# Reshaping an antibody interface against biotin carboxyl carrier protein

The lysine that normally carries biotin marked one edge of this site on the target, the biotin carboxyl carrier protein of acetyl-CoA carboxylase from Actinomycetota. Every structure and binding effect described here was computed, not measured.

Target sequence: MSTMNAQLPGVFYRRPSPEQDPFIEEGGTVEPGQLVALIEVMKTFNEVKADRSGTISKFLLNEGDEVEAGQGIVEVDEA

Starting antibody Fv: VH: QVQLQESGPGLVAPSQSLSITCTVSGFSFTSYYVNWVRQPPGKGLEWLGMIDYDGDTYYNSALKSRLSISKDNSKSQVFLKMNSLHTDDTARYYCARSDLIRIDYWGQGTTVTVSS VL: DIVLTQSPASLSASVGETVTITCRASGNIGSFLAWYQQKQGKSPQLLVYYASKLADGVPSRFSGSGSGTQYSLKINSLQPDDFGSYYCQHSLSALYTFGGGTKLEIK

Predicted complex (target, then binder):
Amino acid sequence: MSTMNAQLPGVFYRRPSPEQDPFIEEGGTVEPGQLVALIEVMKTFNEVKADRSGTISKFLLNEGDEVEAGQGIVEVDEA
Amino acid sequence: QVQLQESGPGLVAPSQSLSITCTVSGFSFTSYYVNWVRQPPGKGLEWLGMIDYDGDTYYNSALKSRLSISKDNSKSQVFLKMNSLHTDDTARYYCARSDLIRIDYWGQGTTVTVSS
Amino acid sequence: DIVLTQSPASLSASVGETVTITCRASGNIGSFLAWYQQKQGKSPQLLVYYASKLADGVPSRFSGSGSGTQYSLKINSLQPDDFGSYYCQHSLSALYTFGGGTKLEIK
């Protein structure tokens, strides 16, 4: 179990809209490079991509939450 | 069922203002953005602006001084106003729904002709 | 502002051919690129978003690819219904831009 941290401060999004499915579900598997979330910084979207293989166990933030650089955003059960 | 429908004046004189209403159904303004896009006859698509679900607005930088977008959540309507019309503003005007990564539903569009 | 340059501006092809349309961005837009199809007299319709994801109901003969500044839409085995105009669009920021379009005509 490890935590992925935000590299940028901004507004966190795990889905394209509140009525849409998340980019990846809790319990979903990820590989490096796979999209996990977006962070909006100054009106520009930044991709948050998995940097490790594993299973997403828990998102630590929700839509519209503010995030700080270095803050934990998702817990991953590494493969 | 997601629907968007534009309603506009048809014909407008130069130097006047254009007002178009987009009436939506099948989705919440708290979950999606609404965009305005126009297409002059025989030409490509030009993004005009959008309003997000918090009511913040964003505009094409070349047209920003002439544009105003607003919405009325209780009536499920989004409004486009464009001032100081030129004949070059003759186009089909669309409203379209988007989320953070795509424009997924478009209205039929309404044609506006700017002519004396 | 990000400028999207599509090529070719127009293309003639026969039913059954495979064609590729390209979109070049003036700056890195990651995977924040979508493709739209517009048949004459109709509203645009979403084909591809996030560079390579097909919209619901879009046939698998359509595929998108690319990242950074170079993107392609590929249409395998053209059908009569595929003729029309195609546009790319970026969503990197709240200031969207469309490409100039590609008109696909029957040969």

H: and L: mark the heavy and light chains, and unprefixed residues belong to the target. Numbering is sequential along each chain.

Initially, H:Leu100 nestled among Tyr13, Pro16, Leu38 and Phe45. The heavy chain also covered the Pro16 to Gln20 loop and that lysine, Lys43, while the light chain lay along the strand bearing Thr44, Phase45 and Glu47. Each step was compared with the baseline, the best design up to that point.

## H:p.Tyr32His and H:p.Tyr58His

Following these two replacements, the complex was predicted to be far less stable. In CDR-H1, H:His32 kept the tyrosine's contact with Ser17 and hydrogen bond to Gln20, but lost Glu19. In CDR-H2, H:His58 still met Lys43. The smaller ring may have covered the target loop less well, although neither replacement was isolated. Both were dropped.

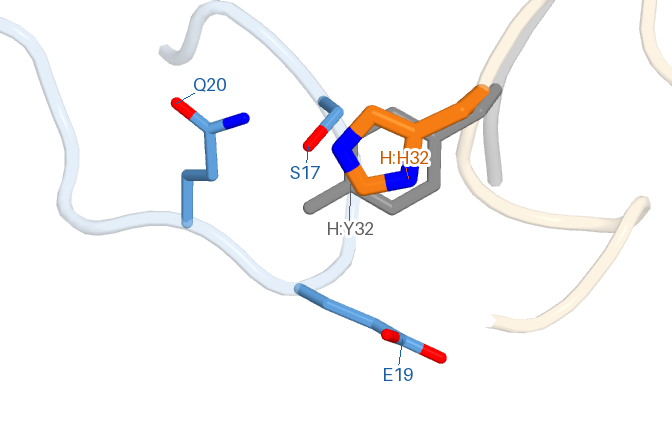
H:p.Tyr32His, with the old side chain gray, the new one orange, and target residues Ser17, Glu19 and Gln20 blue. The close-ups each come from a single predicted structure, whose polar contacts are dashed; the text counts only contacts that most of the models share.

## H:p.Asp99Leu, H:p.Asp104Asn and L:p.Tyr50Glu

Compared with the baseline, this variant showed a large loss of predicted affinity and was discarded. Previously, H:Asp99 had touched Pro16, H:Asp104 had grazed Gln20, and L:Tyr50 had contacted Leu35 and hydrogen-bonded to Glu47. The variant could not be placed reliably, so repulsion between L:Glu50 and Glu47 remained only a plausible explanation.

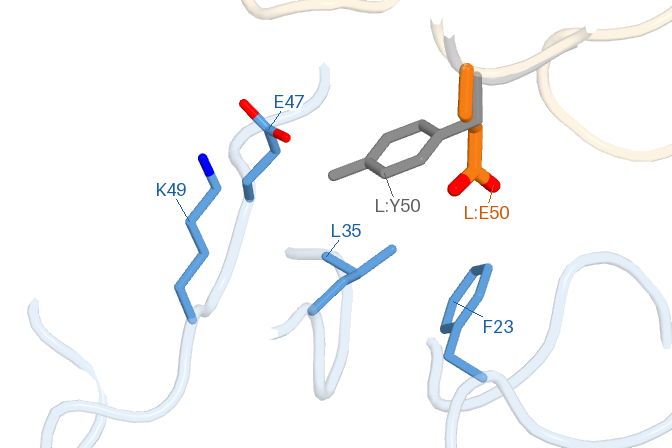
L:p.Tyr50Glu, overlaid on the earlier pose, with Leu35, Glu47 and Lys49.

## L:p.Phe32Leu

When this CDR-L1 replacement was applied, binding was expected to strengthen, and it entered the baseline. Phenylalanine had touched Leu38, Phe45 and Glu47. Leucine kept only Glu47, but neighboring L:Ser31 gained a backbone hydrogen bond to that glutamate. A smaller hydrophobic side chain perhaps let the loop settle more comfortably against the strand.

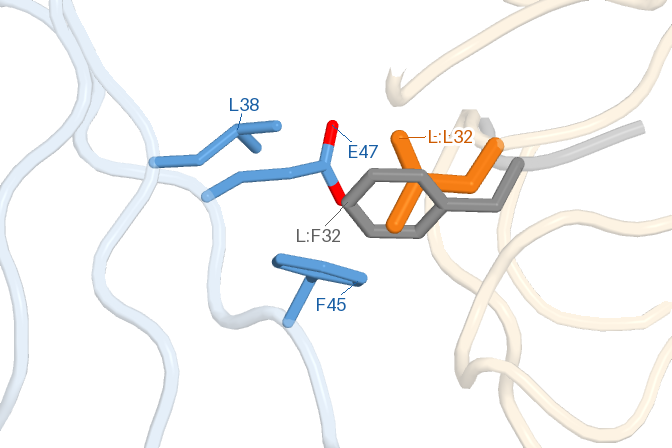
L:p.Phe32Leu beside Leu38, Phe45 and Glu47.

## H:p.Arg97Gln and L:p.Ser91Val

The prediction for this pair was a large loss of binding, so neither was kept. H:97 made no lasting target contact in either form, and L:Val91 lost serine's faint touch on Phe45. Elsewhere, contacts formed with Glu40 and Lys43, but H:Arg102 lost its hydrogen bond to Gln20, and packing against Glu19 and Glu47 diminished. That suggested an indirect effect on loop positioning.

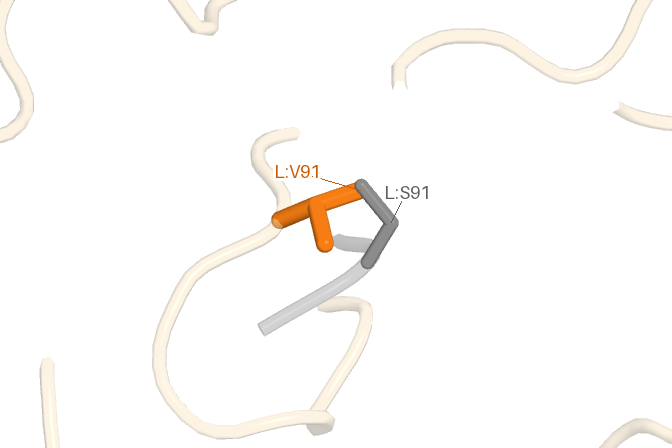
L:p.Ser91Val, with no target residue close enough to show.

## H:p.Asp104Gln

Computed against the baseline, this CDR-H3 replacement was negative for binding and was dropped. Both side chains only grazed Gln20, yet the hydrogen bond from H:Arg102 to Gln20 disappeared. The aspartate's charge may have helped orient the arginine.

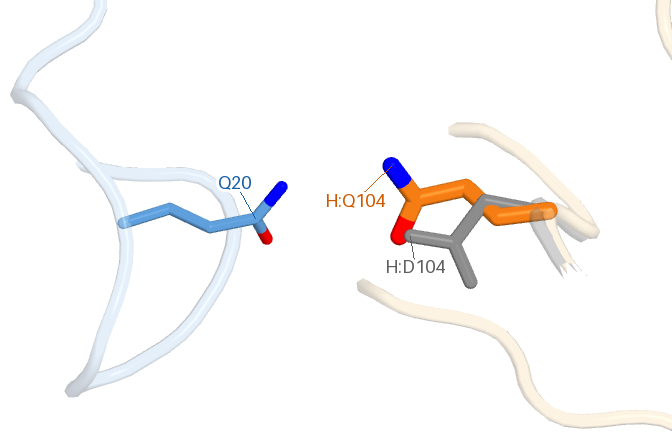
H:p.Asp104Gln near Gln20.

## H:p.Arg97Asn, L:p.Gly30His and L:p.Ser31Tyr

This variant's modelled binding was far weaker than that of the baseline, which stood. H:Arg97 had lacked steady target contact, L:Gly30 had brushed Glu47, and L:Ser31 had made a backbone hydrogen bond to it. No dependable pose emerged. Crowding in CDR-L1 and lost support for CDR-H3 were both possible causes.

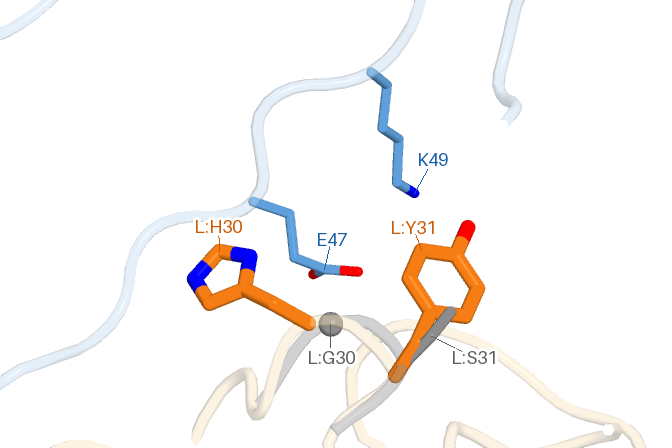
L:p.Ser31Tyr and L:p.Gly30His, overlaid on the earlier pose, with Glu47 and Lys49.

## L:p.Tyr50Leu

Following this CDR-L2 replacement, the modelled complex was less stable. Leucine still reached Leu35 but lost tyrosine's packing and hydrogen bond with Glu47, and a new bond from L:Ser31 to Glu47 apparently did not compensate. Tyrosine stayed, its ring and hydroxyl probably suiting this partly greasy, partly charged surface.

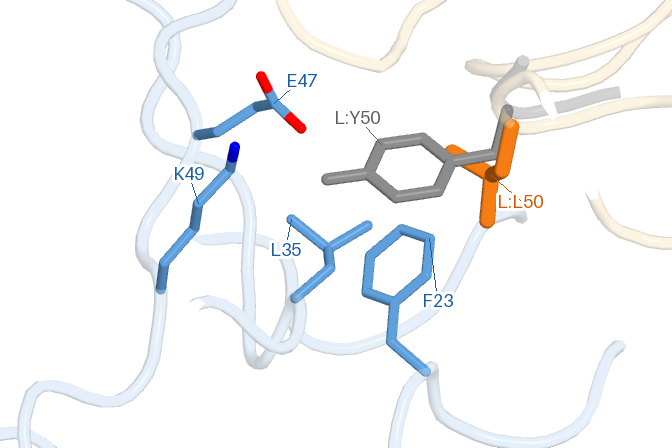
L:p.Tyr50Leu with Phe23, Leu35, Glu47 and Lys49.

## H:p.Ile101Leu and L:p.Ser93Thr

Relative to the baseline, the binder carrying this pair gained predicted affinity, and both were carried forward. H:Ile101 had contacted Pro16 and Phe23, whereas leucine kept only Phe23. In CDR-L3, threonine rested against Thr44, which serine had merely brushed, and L:Leu32 picked up Phe45. A better fit along the strand may have helped, but neither replacement could be credited alone.

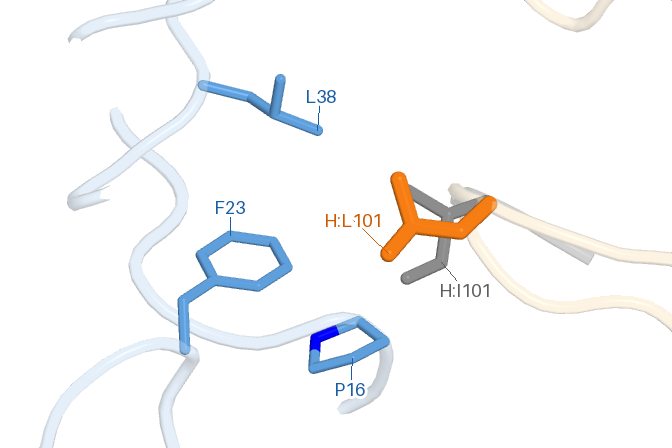
H:p.Ile101Leu beside Pro16, Phe23 and Leu38.

## H:p.Tyr32Ser

With this replacement applied, binding was expected to weaken, so tyrosine remained. Its ring had lain across Ser17, Glu19 and Gln20, while serine held no steady contact. Serine was presumably too short to reach the loop, despite also bearing a hydroxyl.

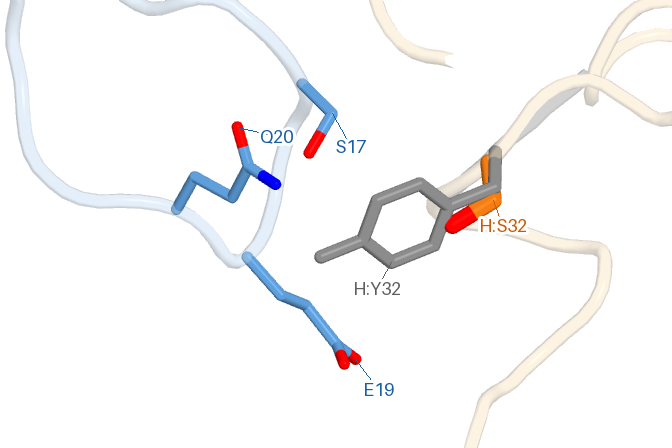
H:p.Tyr32Ser with Ser17, Glu19 and Gln20.

## H:p.Arg102Ile

The computed call for this replacement was a large loss of binding, and arginine stayed. Isoleucine traded the Gln20 hydrogen bond for packing against Pro16, Ser17 and Gln20. H:Asp52 gained a salt bridge to Lys43 and H:Tyr32 reached Pro18, but H:Ser31 lost its hold on Pro18 and Glu19. A branched hydrophobe seemed to shift the heavy chain on this largely polar loop.

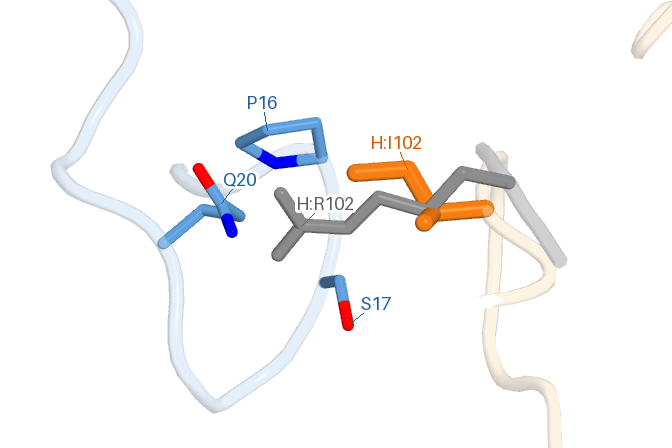
H:p.Arg102Ile, with the old binder overlaid on the new pose, beside Pro16, Ser17 and Gln20.

## L:p.Gly30Ile and L:p.Leu32Lys

Computed against the baseline, this pair was strongly negative for binding and was discarded. The glycine had grazed Glu47, and the leucine had contacted Phe45 and Glu47. Without a trustworthy pose, the cause was uncertain. Lysine may have brought charge too near the hydrophobic patch, or isoleucine may have strained the loop.

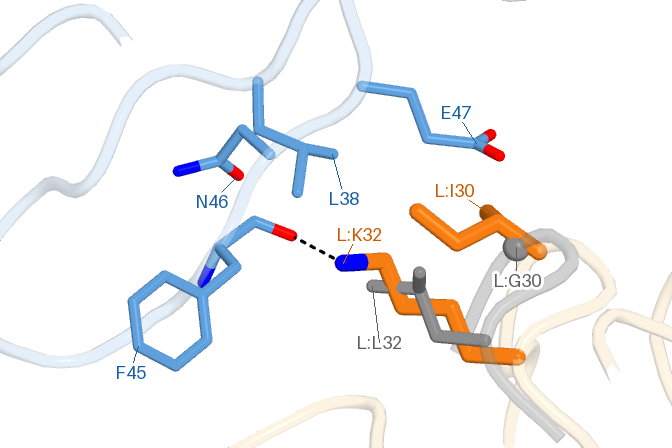
L:p.Leu32Lys and L:p.Gly30Ile with Leu38, Phe45, Asn46 and Glu47.

## H:p.Tyr32Met, H:p.Leu101Tyr and L:p.Leu92Val

This variant was predicted to bind far more weakly than the baseline, and none of it was kept. It altered three contact points together: H:Tyr32 on the target loop, H:Leu101 on Phe23, and L:Leu92, which touched Thr44 and shared a backbone hydrogen bond with Phase45. No reliable structure was available to separate their effects.

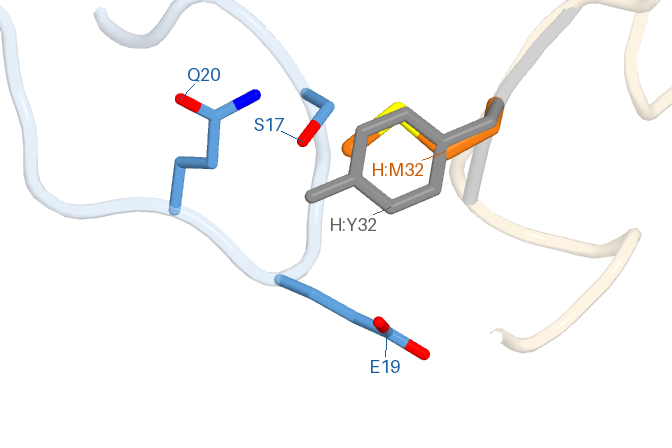
H:p.Tyr32Met, overlaid on the earlier pose, with Ser17, Glu19 and Gln20.

## H:p.Tyr53Arg, L:p.Leu32Met and L:p.Leu92Met

Following these replacements, the predicted complex was more stable, and all three joined the baseline. H:Arg53 touched Pro18 as tyrosine had. L:Met32 exchanged Phe45 for Leu38 while keeping Glu47, and L:Met92 preserved the Thr44 contact and backbone bond to Phe45. New backbone hydrogen bonds linked H:Ser28 to Glu19 and L:Ala94 to Lys43, although H:Arg102 lost its bond to Gln20. Flexible methionines may have eased pairing with the strand, but individual contributions were unresolved.

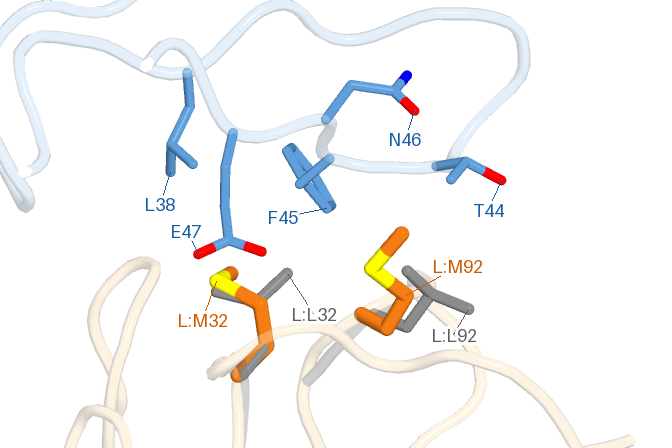
L:p.Leu92Met and L:p.Leu32Met beside Leu38, Thr44, Phe45 and Glu47.

## L:p.Thr93Ser

Compared with the baseline, this reversion showed essentially no change in predicted affinity, and threonine stayed. Both residues only skimmed Lys43, Thr44 and Phe45, so the extra methyl group apparently mattered little in this background.

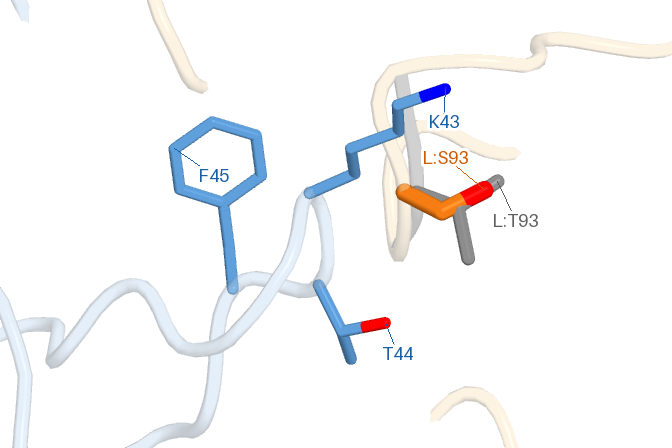
L:p.Thr93Ser near Lys43, Thr44 and Phe45.

## H:p.Ser31Ala and H:p.Tyr58Val

When these were applied, binding was expected to remain about the same, and neither was adopted. H:Ala31 lost serine's hydrogen bond to Glu19 but kept the backbone bond to Ser17 and packing against Pro18 and Glu19. H:Val58 scarcely reached Lys43, where tyrosine had rested. Both lost interactions therefore looked dispensable.

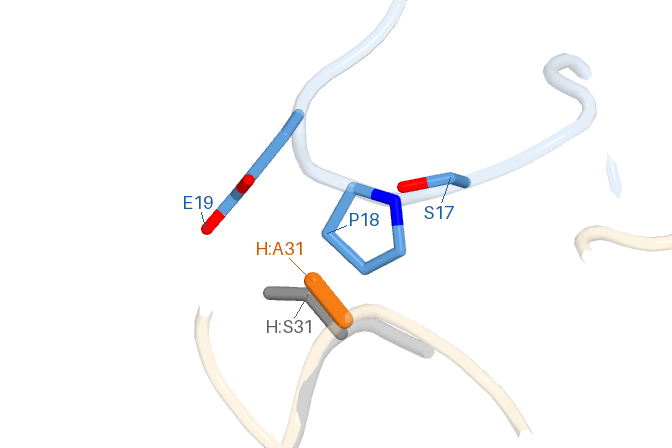
H:p.Ser31Ala with Ser17, Pro18 and Glu19.

## H:p.Tyr58Trp and L:p.Ser31His

The prediction for this pair was no appreciable change in binding, so the baseline stood. Tryptophan met Lys43 as tyrosine had. Histidine kept the backbone bond to Glu47 and added packing and another hydrogen bond there, but L:Met32 lost its Glu47 contact, possibly cancelling the benefit.

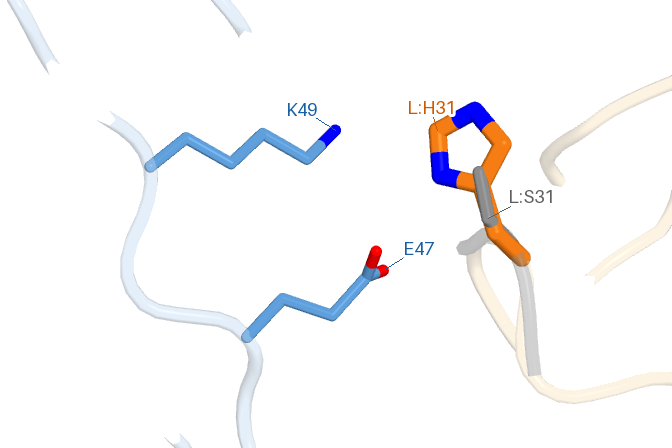
L:p.Ser31His beside Glu47 and Lys49.

## The resulting design

The best design combined H:p.Tyr53Arg, H:p.Ile101Leu, L:p.Phe32Met, L:p.Leu92Met and L:p.Ser93Thr, and its predicted binding was far better than at the start.

Final sequence: VH: QVQLQESGPGLVAPSQSLSITCTVSGFSFTSYYVNWVRQPPGKGLEWLGMIDRDGDTYYNSALKSRLSISKDNSKSQVFLKMNSLHTDDTARYYCARSDLLRIDYWGQGTTVTVSS VL: DIVLTQSPASLSASVGETVTITCRASGNIGSMLAWYQQKQGKSPQLLVYYASKLADGVPSRFSGSGSGTQYSLKINSLQPDDFGSYYCQHSMTALYTFGGGTKLEIK

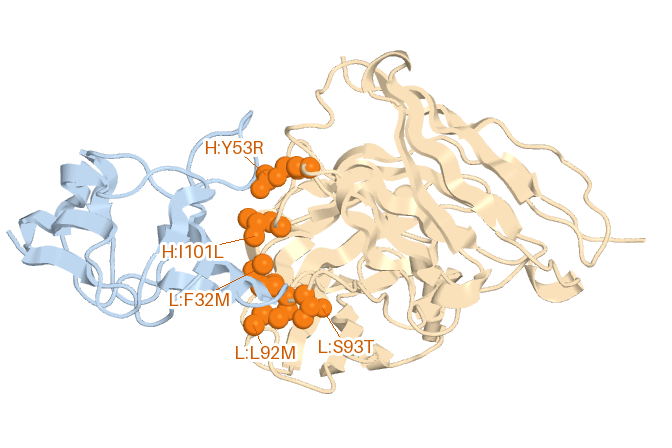
The whole final complex, with the target pale blue, the binder pale orange, and side chains differing from the start as orange spheres.

## What the target wanted

The predictions favored a hydrophobic center, with H:Leu100 (never varied) among Tyr13, Pro16, Leu38 and Phe45, and H:Leu101 against Pro16 and Phe23. Tyrosines were preferred on either side, at H:32 to cover Ser17, Glu19 and Gln20, and at L:50 to span Leu35 and Glu47. Along the strand, they favored a nonaromatic hydrophobe at L:32 and backbone hydrogen bonds from L:Met92 and L:Ala94. Arginine was preferred at H:102 and aspartate at H:104, even though the final hydrogen bond to Gln20 came from H:Asp99.

Positions H:31, H:58 and L:93 appeared more forgiving. The predictions argued against shrinking H:Tyr32, making L:50 or H:102 aliphatic and, less certainly because those replacements came in groups, disturbing H:Arg97 or L:Gly30 or placing charge at L:32 or L:50.